The target is an RNA polymerase sigma-70 region 4 domain-containing protein from Bacillota.

Target sequence: MDTKRAIQILSALADGVDPYTGEVLPSDGPFQEAETVRALFLAIKGLENPDIKEKKLKDKPNNAGKPWSKEEDDDLARGFDAGVTVRELSEKHGRTRGAIQTRLIRIGKIKV

Starting nanobody, numbered sequentially like the target: EVQLVESGGGLVQAGGSLRLSCVASGITGDLLAMAWYRQPPGNERDWVATIVGGLKLYADSVKGRFTVSRDNAKNTLYLQMNSLEPEDTATYYCWDFERPIWGQGTLVTVSS

Predicted structure:
């Protein structure tokens, strides 16, 4: 597998989900231990940023400052309505948390 | 002070096997989240394998030929390399995701 797929597998396990079946992992399994969950997050962070090159690529989200399309607005709205957090939406859309919050206000999902 | 010392590299014919060791010194606790990387001559460092708890993940280029393991009692990470190919020629590095330091590496040369 490439590192992108490795990160996906580790991330699913950190969320308590089987990366191959999508099922919730047993509550008494080895991946529910606090030390193991911490180890999973450390590995994810390290694979995303193994050297300065990877860290440099993550300094700005990919879509920061780009205009919002109708399709992206609809995707944002669906994610918010489904209970996806602003942090998770920031990652999914490649935009800062501030950009996500501001856009949710503008499309009428959050009142000011 | 934490140090990682790789060993076990050498010159080997294609189809041969080697076992690399990485001894971690100056640490407390277990080696929960570790990896192997390799740097082919004149190229960037490439991910080879990751171990987190009992989970083992491999790059496509080594899957089925390489096995990562660890012995926490000895603070040692291992890489068993079988069916070696000339393309496996590289300096091999171990990596601790919790304590992100590089060792000096161990050179593996695979001749045809």
């Amino acid at each position: 597998m490439d590192t992108k797929r490795a990160i996906q597998i580790l991330s699913a396990l950190a969320d308590g989900v089987d990366p191959y079946t999508g099922e919730v992992l047993p509550s008494d399994g080895p991946f529910q231990e606090a030390e193991t969950v911490r180890a999973l997050f450390l590995a994810i962070k390290g694979l995303e940023n193994p050297d300065i090159k990877e860290k440099k690529l993550k300094d700005k989200p990919n879509n920061a400052g780009k205009p919002w399309s109708k399709e992206e607005d609809d995707d944002l709205a669906r994610g918010f309505d489904a209970g996806v957090t602003v942090r998770e939406l920031s990652e999914k859309h490649g935009r800062t948390r501030g950009a996500i919050q501001t856009r949710l206000i503008r499309i009428g999902k959050i009142k000011v | 002070e934490v140090q990682l010392v790789e060993s076990g590299g050498g010159l080997v014919q294609a189809g041969g096997s080697l076992r690399l060791s990485c001894v971690a010194s100056g640490i407390t606790g277990d080696l929960l989240a570790m990896a192997w990387y390799r740097q082919p001559p004149g190229n960037e460092r490439d991910w080879v394998a990751t171990i987190v708890g009992g989970l083992k993940l491999y790059a496509d280029s080594v899957k089925g030929r390489f096995t990562v393991s660890r012995d926490n009692a000895k603070n040692t990470l291992y890489l068993q390399m079988n069916s070696l190919e000339p393309e496996d020629t590289a300096t091999y590095y171990c990596w601790d995701f919790e304590r992100p330091i590089w060792g000096q590496g161990t050179l593996v040369t695979v001749s045809s």

All structures and effects on binding are computed, and none has been tested experimentally.

The first trial is F97M in the binder's CDR3. The starting design has no reliable placement on the target, so F97 has no assignable contacts. Modeled binding moves downward. The variant cannot be placed either, leaving no structural explanation, and the starting design remains the incumbent.

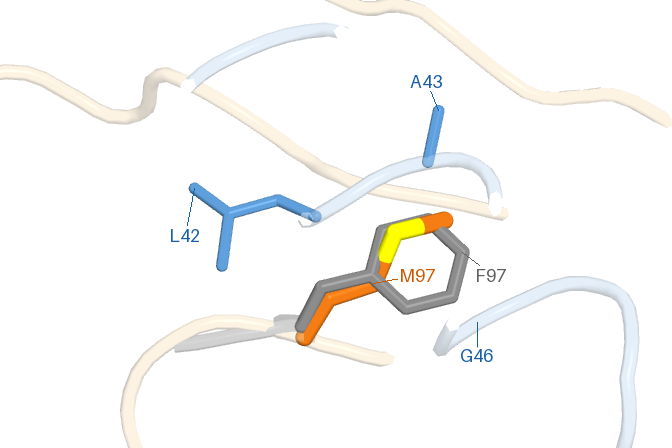
F97M near target L42, A43 and G46; in close-ups, old side chains are gray, new ones orange and target residues blue. Only one of the repeated predictions is pictured each time, with dashes for its possible hydrogen bonds; a bond that most other predictions lack is treated as absent in the text.

A33N puts a polar amide in CDR1, where the alanine's partners are likewise unknown. The predicted complex appears less stable than the incumbent's. Its arrangement is still uncertain, so the loss cannot be traced to a contact.

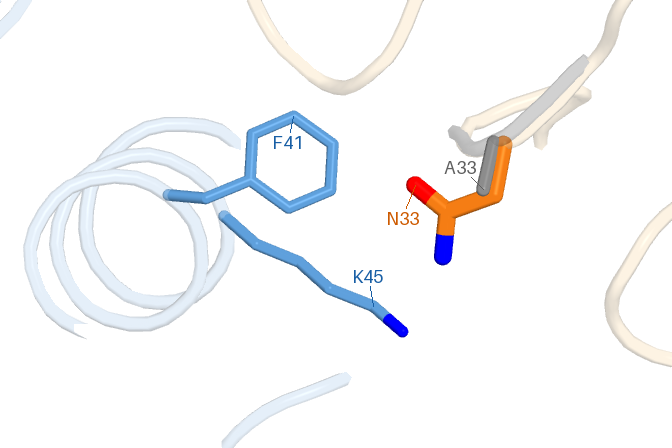
A33N with target F41 and K45.

A33I tries a branched hydrocarbon in place of the same alanine. Per the model, it probably impairs recognition of the target, and again no dependable structure emerges. Since polar and nonpolar replacements both lose, position 33 may simply need a small residue.

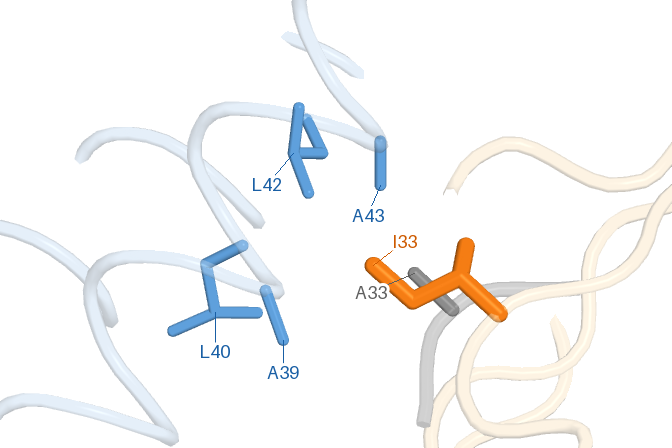
A33I with target A39, L40, L42 and A43.

T50V exchanges a hydroxyl for a methyl group in CDR2, at a threonine with no assignable contacts. The result is a tighter predicted binder than the incumbent. The nanobody now takes a defined position, with V50 against target L47. Valine keeps threonine's shape, so the likely benefit is a fully nonpolar surface beside the leucine. T50V is carried forward.

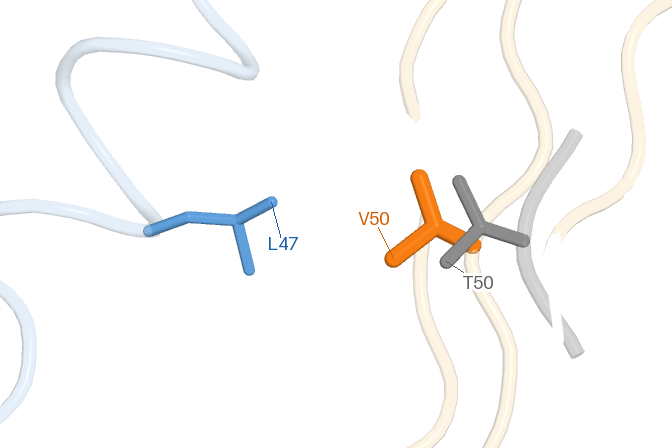
T50V with target L47.

G53K + G54T adds side chains at CDR2 glycines that make no consistent contact with the target. The pair appears to boost computed binding. The binder repositions: K53 lies along target F31 and T36 and forms a salt bridge with target E33, while T54 grazes F31. Lysine plausibly suits this spot by offering both a hydrocarbon stem and a positive tip, although neither substitution is tested alone. Both join the incumbent.

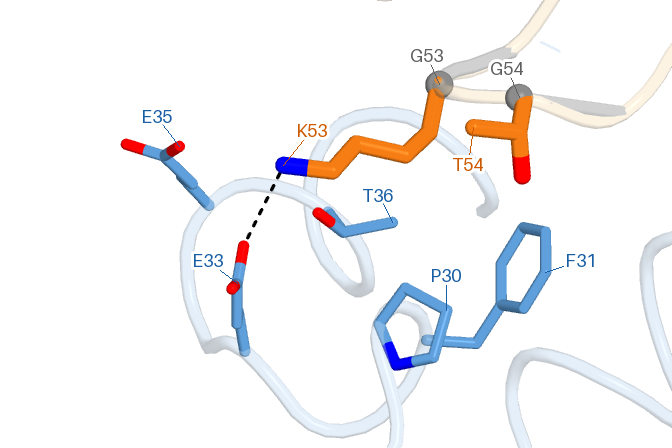
G53K + G54T with target P30, F31, E33, E35 and T36.

V50F enlarges the binder residue that touches target L47. Against the incumbent, predicted binding is far weaker. The complex loses its defined arrangement, perhaps because a phenyl ring cannot fit where valine does.

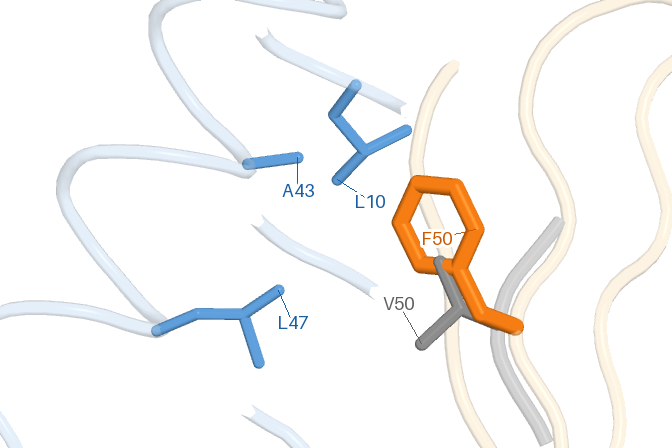
V50F with target L10, A43 and L47.

L57M + F97I alters residues on separate hydrophobic patches. Binder L57 rests against target M1, A6, I9 and L10, and binder F97 against target L42, A43, G46 and L47. Modeled binding moves sharply downward. The variant has no trustworthy placement. Both replacements are nonpolar, which suggests that shape matters too, but their effects cannot be separated.

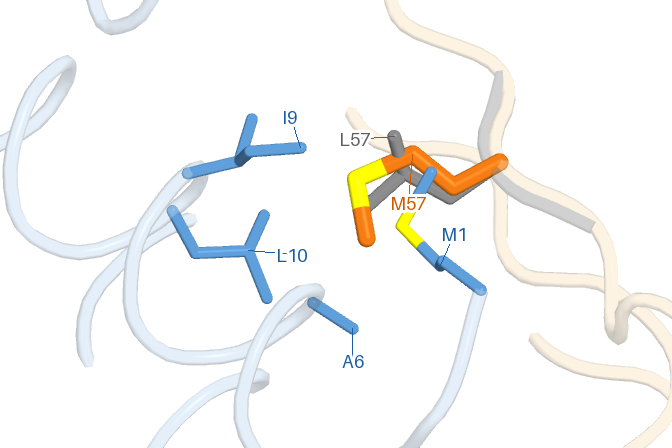
The L57M part of L57M + F97I, with target M1, A6, I9 and L10.

F97V changes only the phenylalanine spanning target L42 to L47. The predicted complex appears much less stable than the incumbent's. Valine reaches L42 and A43 but not G46 or L47. The binder shifts, gaining hydrogen bonds from its Y37 and D60 to the target backbone but losing the contact of its A33 with target A39 and the salt bridge of its D46 with target K53. A broad ring probably covers this stretch of helix, with its small alanine and glycine, in a way valine cannot.

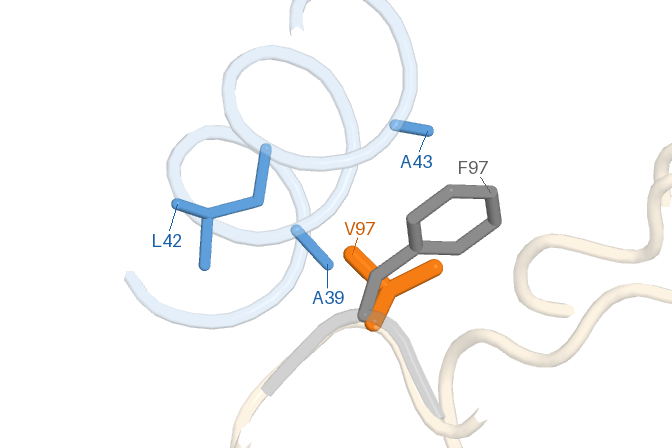
F97V with target A39, L42 and A43.

In T54P + E98N, binder T54 only brushes target F31, whereas E98 in CDR3 forms a salt bridge with target R38 and touches L42. Per the model, the pair probably impairs recognition. P54 contacts target P30 and F31, and N98 keeps L42 but offers R38 only a hydrogen bond. As the binder moves, its K53 loses target E33 and T36, and its D30 approaches the like-charged target E35. Poorer charge pairing may outweigh the proline's packing, though neither substitution can be singled out.

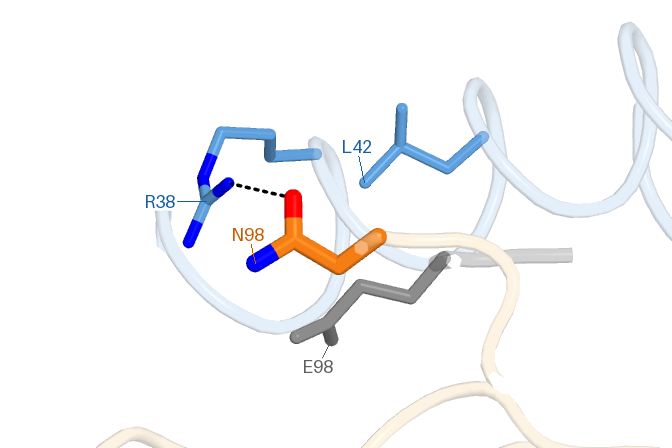
The E98N part of T54P + E98N, with target R38 and L42.

F97Y adds a hydroxyl to the ring that lies on target L42, A43, G46 and L47. The resulting binder is predicted to be about as tight as the incumbent. Y97 retains L42, A43 and G46, although after a shift neither it nor binder V50 reaches L47. Set beside F97V, this suggests that the aromatic ring is the important feature. The incumbent keeps F97.

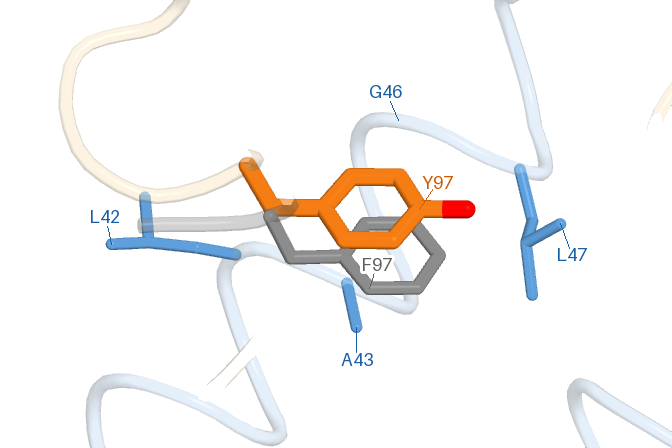
F97Y with target L42, A43, G46 and L47.

V50S puts a small polar residue in place of the valine next to target L47. It appears to compromise computed binding severely, and the binder can no longer be placed reliably. With threonine, phenylalanine and serine all below valine, position 50 seems to need both modest size and nonpolar character.

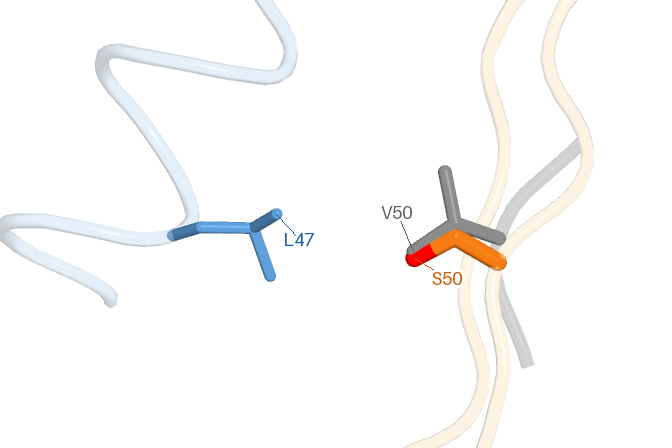
V50S with target L47.

L32Y + K53V replaces the CDR1 leucine touching target E35 and A39, along with the lysine that contacts target F31 and T36 and pairs with E33. Relative to the incumbent, predicted binding is weaker. In the shifted complex, Y32 keeps only E35 and V53 only T36. The lost salt bridge and reduced nonpolar contact are both plausible causes, and the trial does not distinguish them.

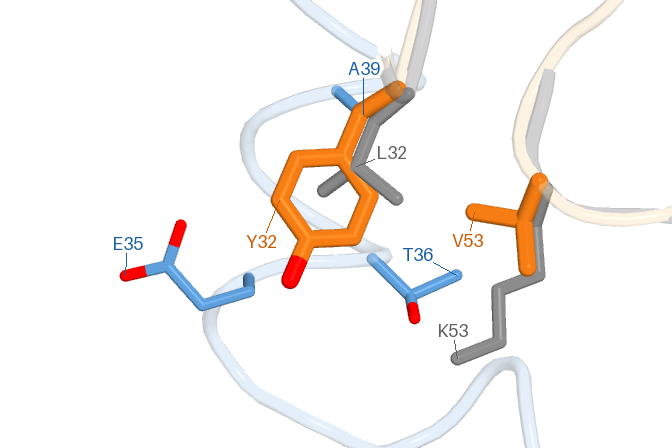
L32Y + K53V with target E35, T36 and A39.

P100Y changes a CDR3 proline that has no persistent target contact. Modeled binding moves upward. Y100 makes no lasting contact either, but the binder resettles. Its K53 gains target P30, its D46 loses the salt bridge with target K53, and its E44 moves away from the like-charged target E54. That repulsion also disappears in variants that do not improve, so the contacts do not explain the gain; an effect on loop shape is possible. P100Y is carried forward.

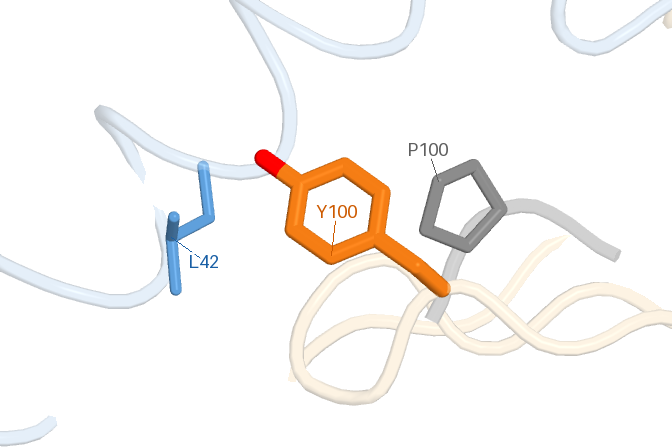
P100Y with target L42.

L32I moves the branch point of the side chain touching target E35 and A39. The predicted complex appears about as stable as the incumbent's. I32 keeps both partners, although binder V52 loses target A39. Either isomer apparently serves here, and the incumbent is unchanged.

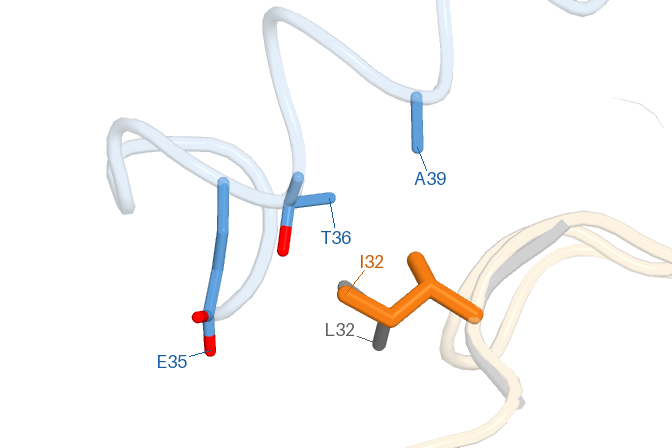
L32I with target E35, T36 and A39.

Y58E replaces a CDR2 tyrosine whose backbone hydrogen-bonds to the backbone of target M1. Per the model, it probably leaves recognition intact. The bond survives some repositioning of the binder. Because it uses only main-chain atoms, it can plausibly tolerate very different side chains. Y58 stays.

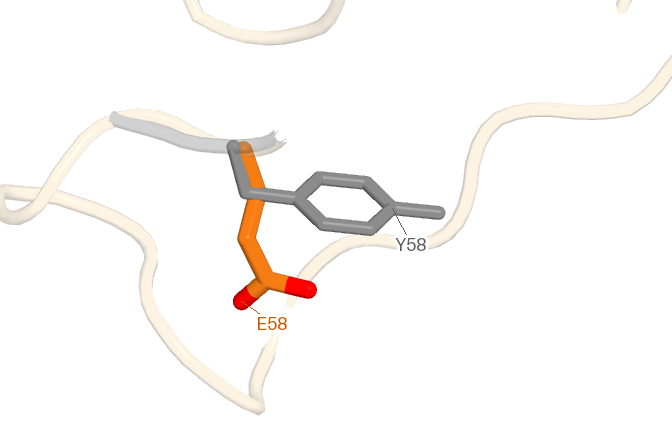
Y58E, with no target residue close enough to be drawn.

V52I + R99N lengthens the CDR2 valine that sits on target A39 and L40 and replaces a CDR3 arginine with no stable target contact. The result is a looser predicted binder than the incumbent. Binder I52 touches target L10, L40 and A43 but not A39, binder L55 loses target I9, and N99 makes no regular contact. The extra bulk may disturb neighboring packing, but an indirect effect of R99N is also possible.

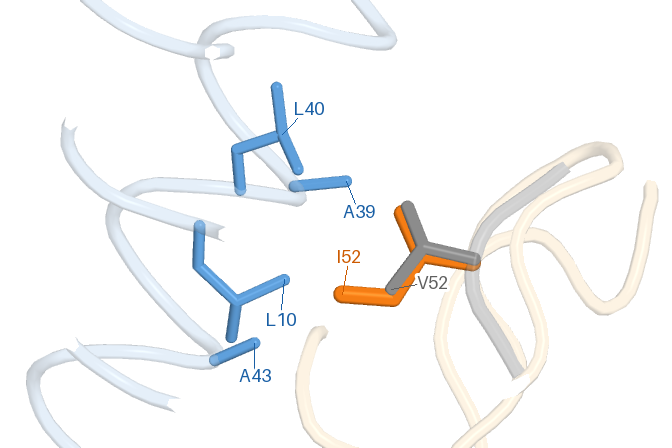
The V52I part of V52I + R99N, with target L10, A39, L40 and A43.

F97L + E98D removes the ring on target L42, A43, G46 and L47 and shortens the adjacent glutamate, which touches L42. The pair appears to compromise computed binding heavily. No well-defined complex remains. This fits the apparent need for an aromatic residue at position 97, though E98D may contribute.

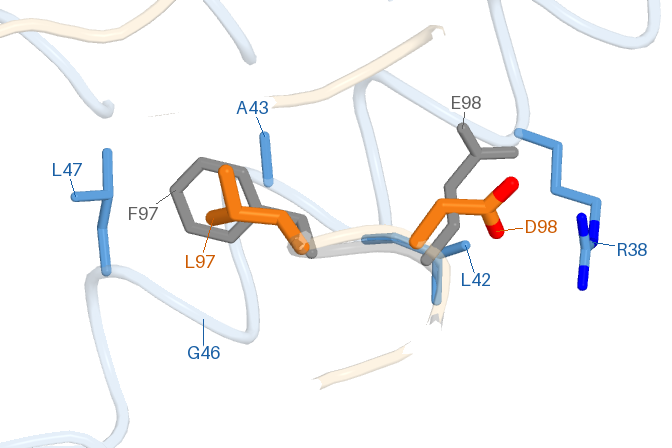
F97L + E98D with target R38, L42, A43, G46 and L47.

L32I + L55A revisits the leucine on target E35 and A39 and trims a CDR2 leucine that contacts target I9, L13 and F31. Against the incumbent, predicted binding is stronger. I32 keeps its partners and A55 retains only F31, while binder V52 gains target L10 and framework residue Y37 gains target I52. Since L32I alone is neutral on the same incumbent, L55A is the likely source of the gain. The smaller residue may let its neighbors seat more closely. Both substitutions are carried forward.

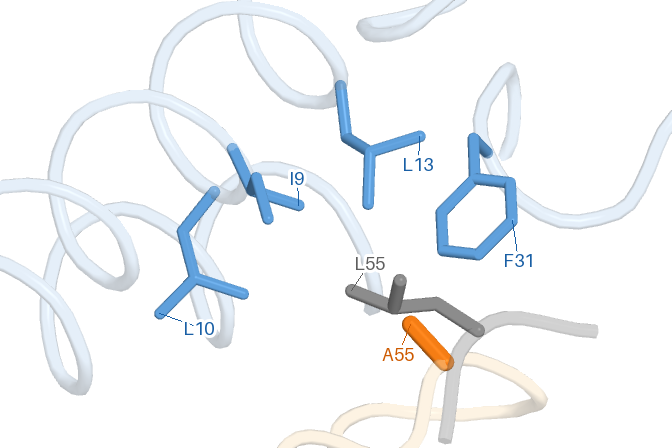
The L55A part of L32I + L55A, with target I9, L10, L13 and F31.

K56T + E98Q changes a CDR2 lysine without a sustained target contact and neutralizes the glutamate now lying against target A39 and L42. Modeled binding moves neither clearly up nor down. T56 has no regular partner and Q98 keeps A39 and L42, although binder Y37 loses target I52. In this arrangement, position 98 seems to contribute through packing more than charge. Neither substitution is adopted.

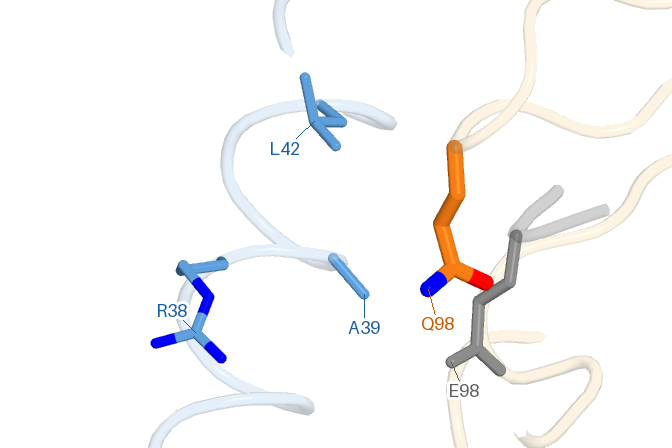
The E98Q part of K56T + E98Q, with target R38, A39 and L42.

The best design carries L32I + T50V + G53K + G54T + L55A + P100Y. It is predicted to bind far better than the starting nanobody, with a confidently modeled interface.

Final sequence: EVQLVESGGGLVQAGGSLRLSCVASGITGDLIAMAWYRQPPGNERDWVAVIVKTAKLYADSVKGRFTVSRDNAKNTLYLQMNSLEPEDTATYYCWDFERYIWGQGTLVTVSS

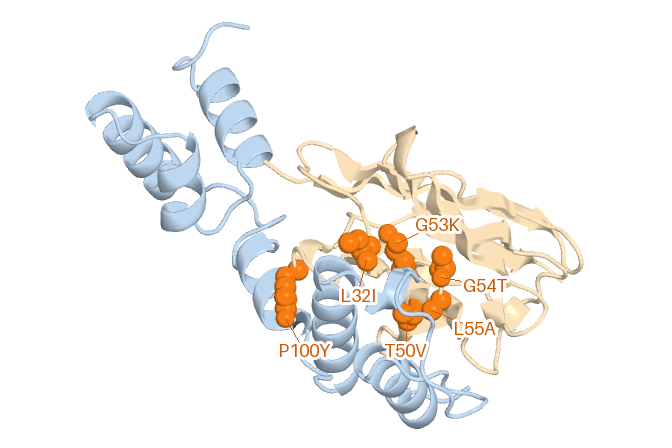
The final complex, with the target pale blue, the binder pale orange and side chains that differ from the start as orange spheres.

The predictions favor a binder that covers this target's largely nonpolar helical surface with closely fitted side chains. The clearest preferences are an aromatic ring at binder position 97, over target A43, G46 and L47, and a compact nonpolar valine at position 50, although V50 has no steady target contact in the final model. Around target A39, they favor alanine at binder position 33, leucine or isoleucine at 32, and glutamate or glutamine at 98, which also reaches target L42.

In CDR2, the favored design has V52 on target L10, A39 and L40, and L57 on target M1, A6, I9 and L10. Its K53 lies along target P30, F31 and T36 and pairs with E33. Support for these residues comes only from combined substitutions. Alanine is preferred to leucine at binder position 55, and tyrosine to proline at 100 for reasons that remain unclear, while position 58 contributes through its backbone. Untested binder residues complete the interface: W47 against target T3, A6 and L47, D60 against M1, R45 against K56, and Y37, W95 and W102 against I52.

The predictions disfavor nonaromatic residues at binder position 97, bulky or polar ones at 50, and enlargement of 33. More tentatively, they disfavor changes that separate binder K53 from target E33.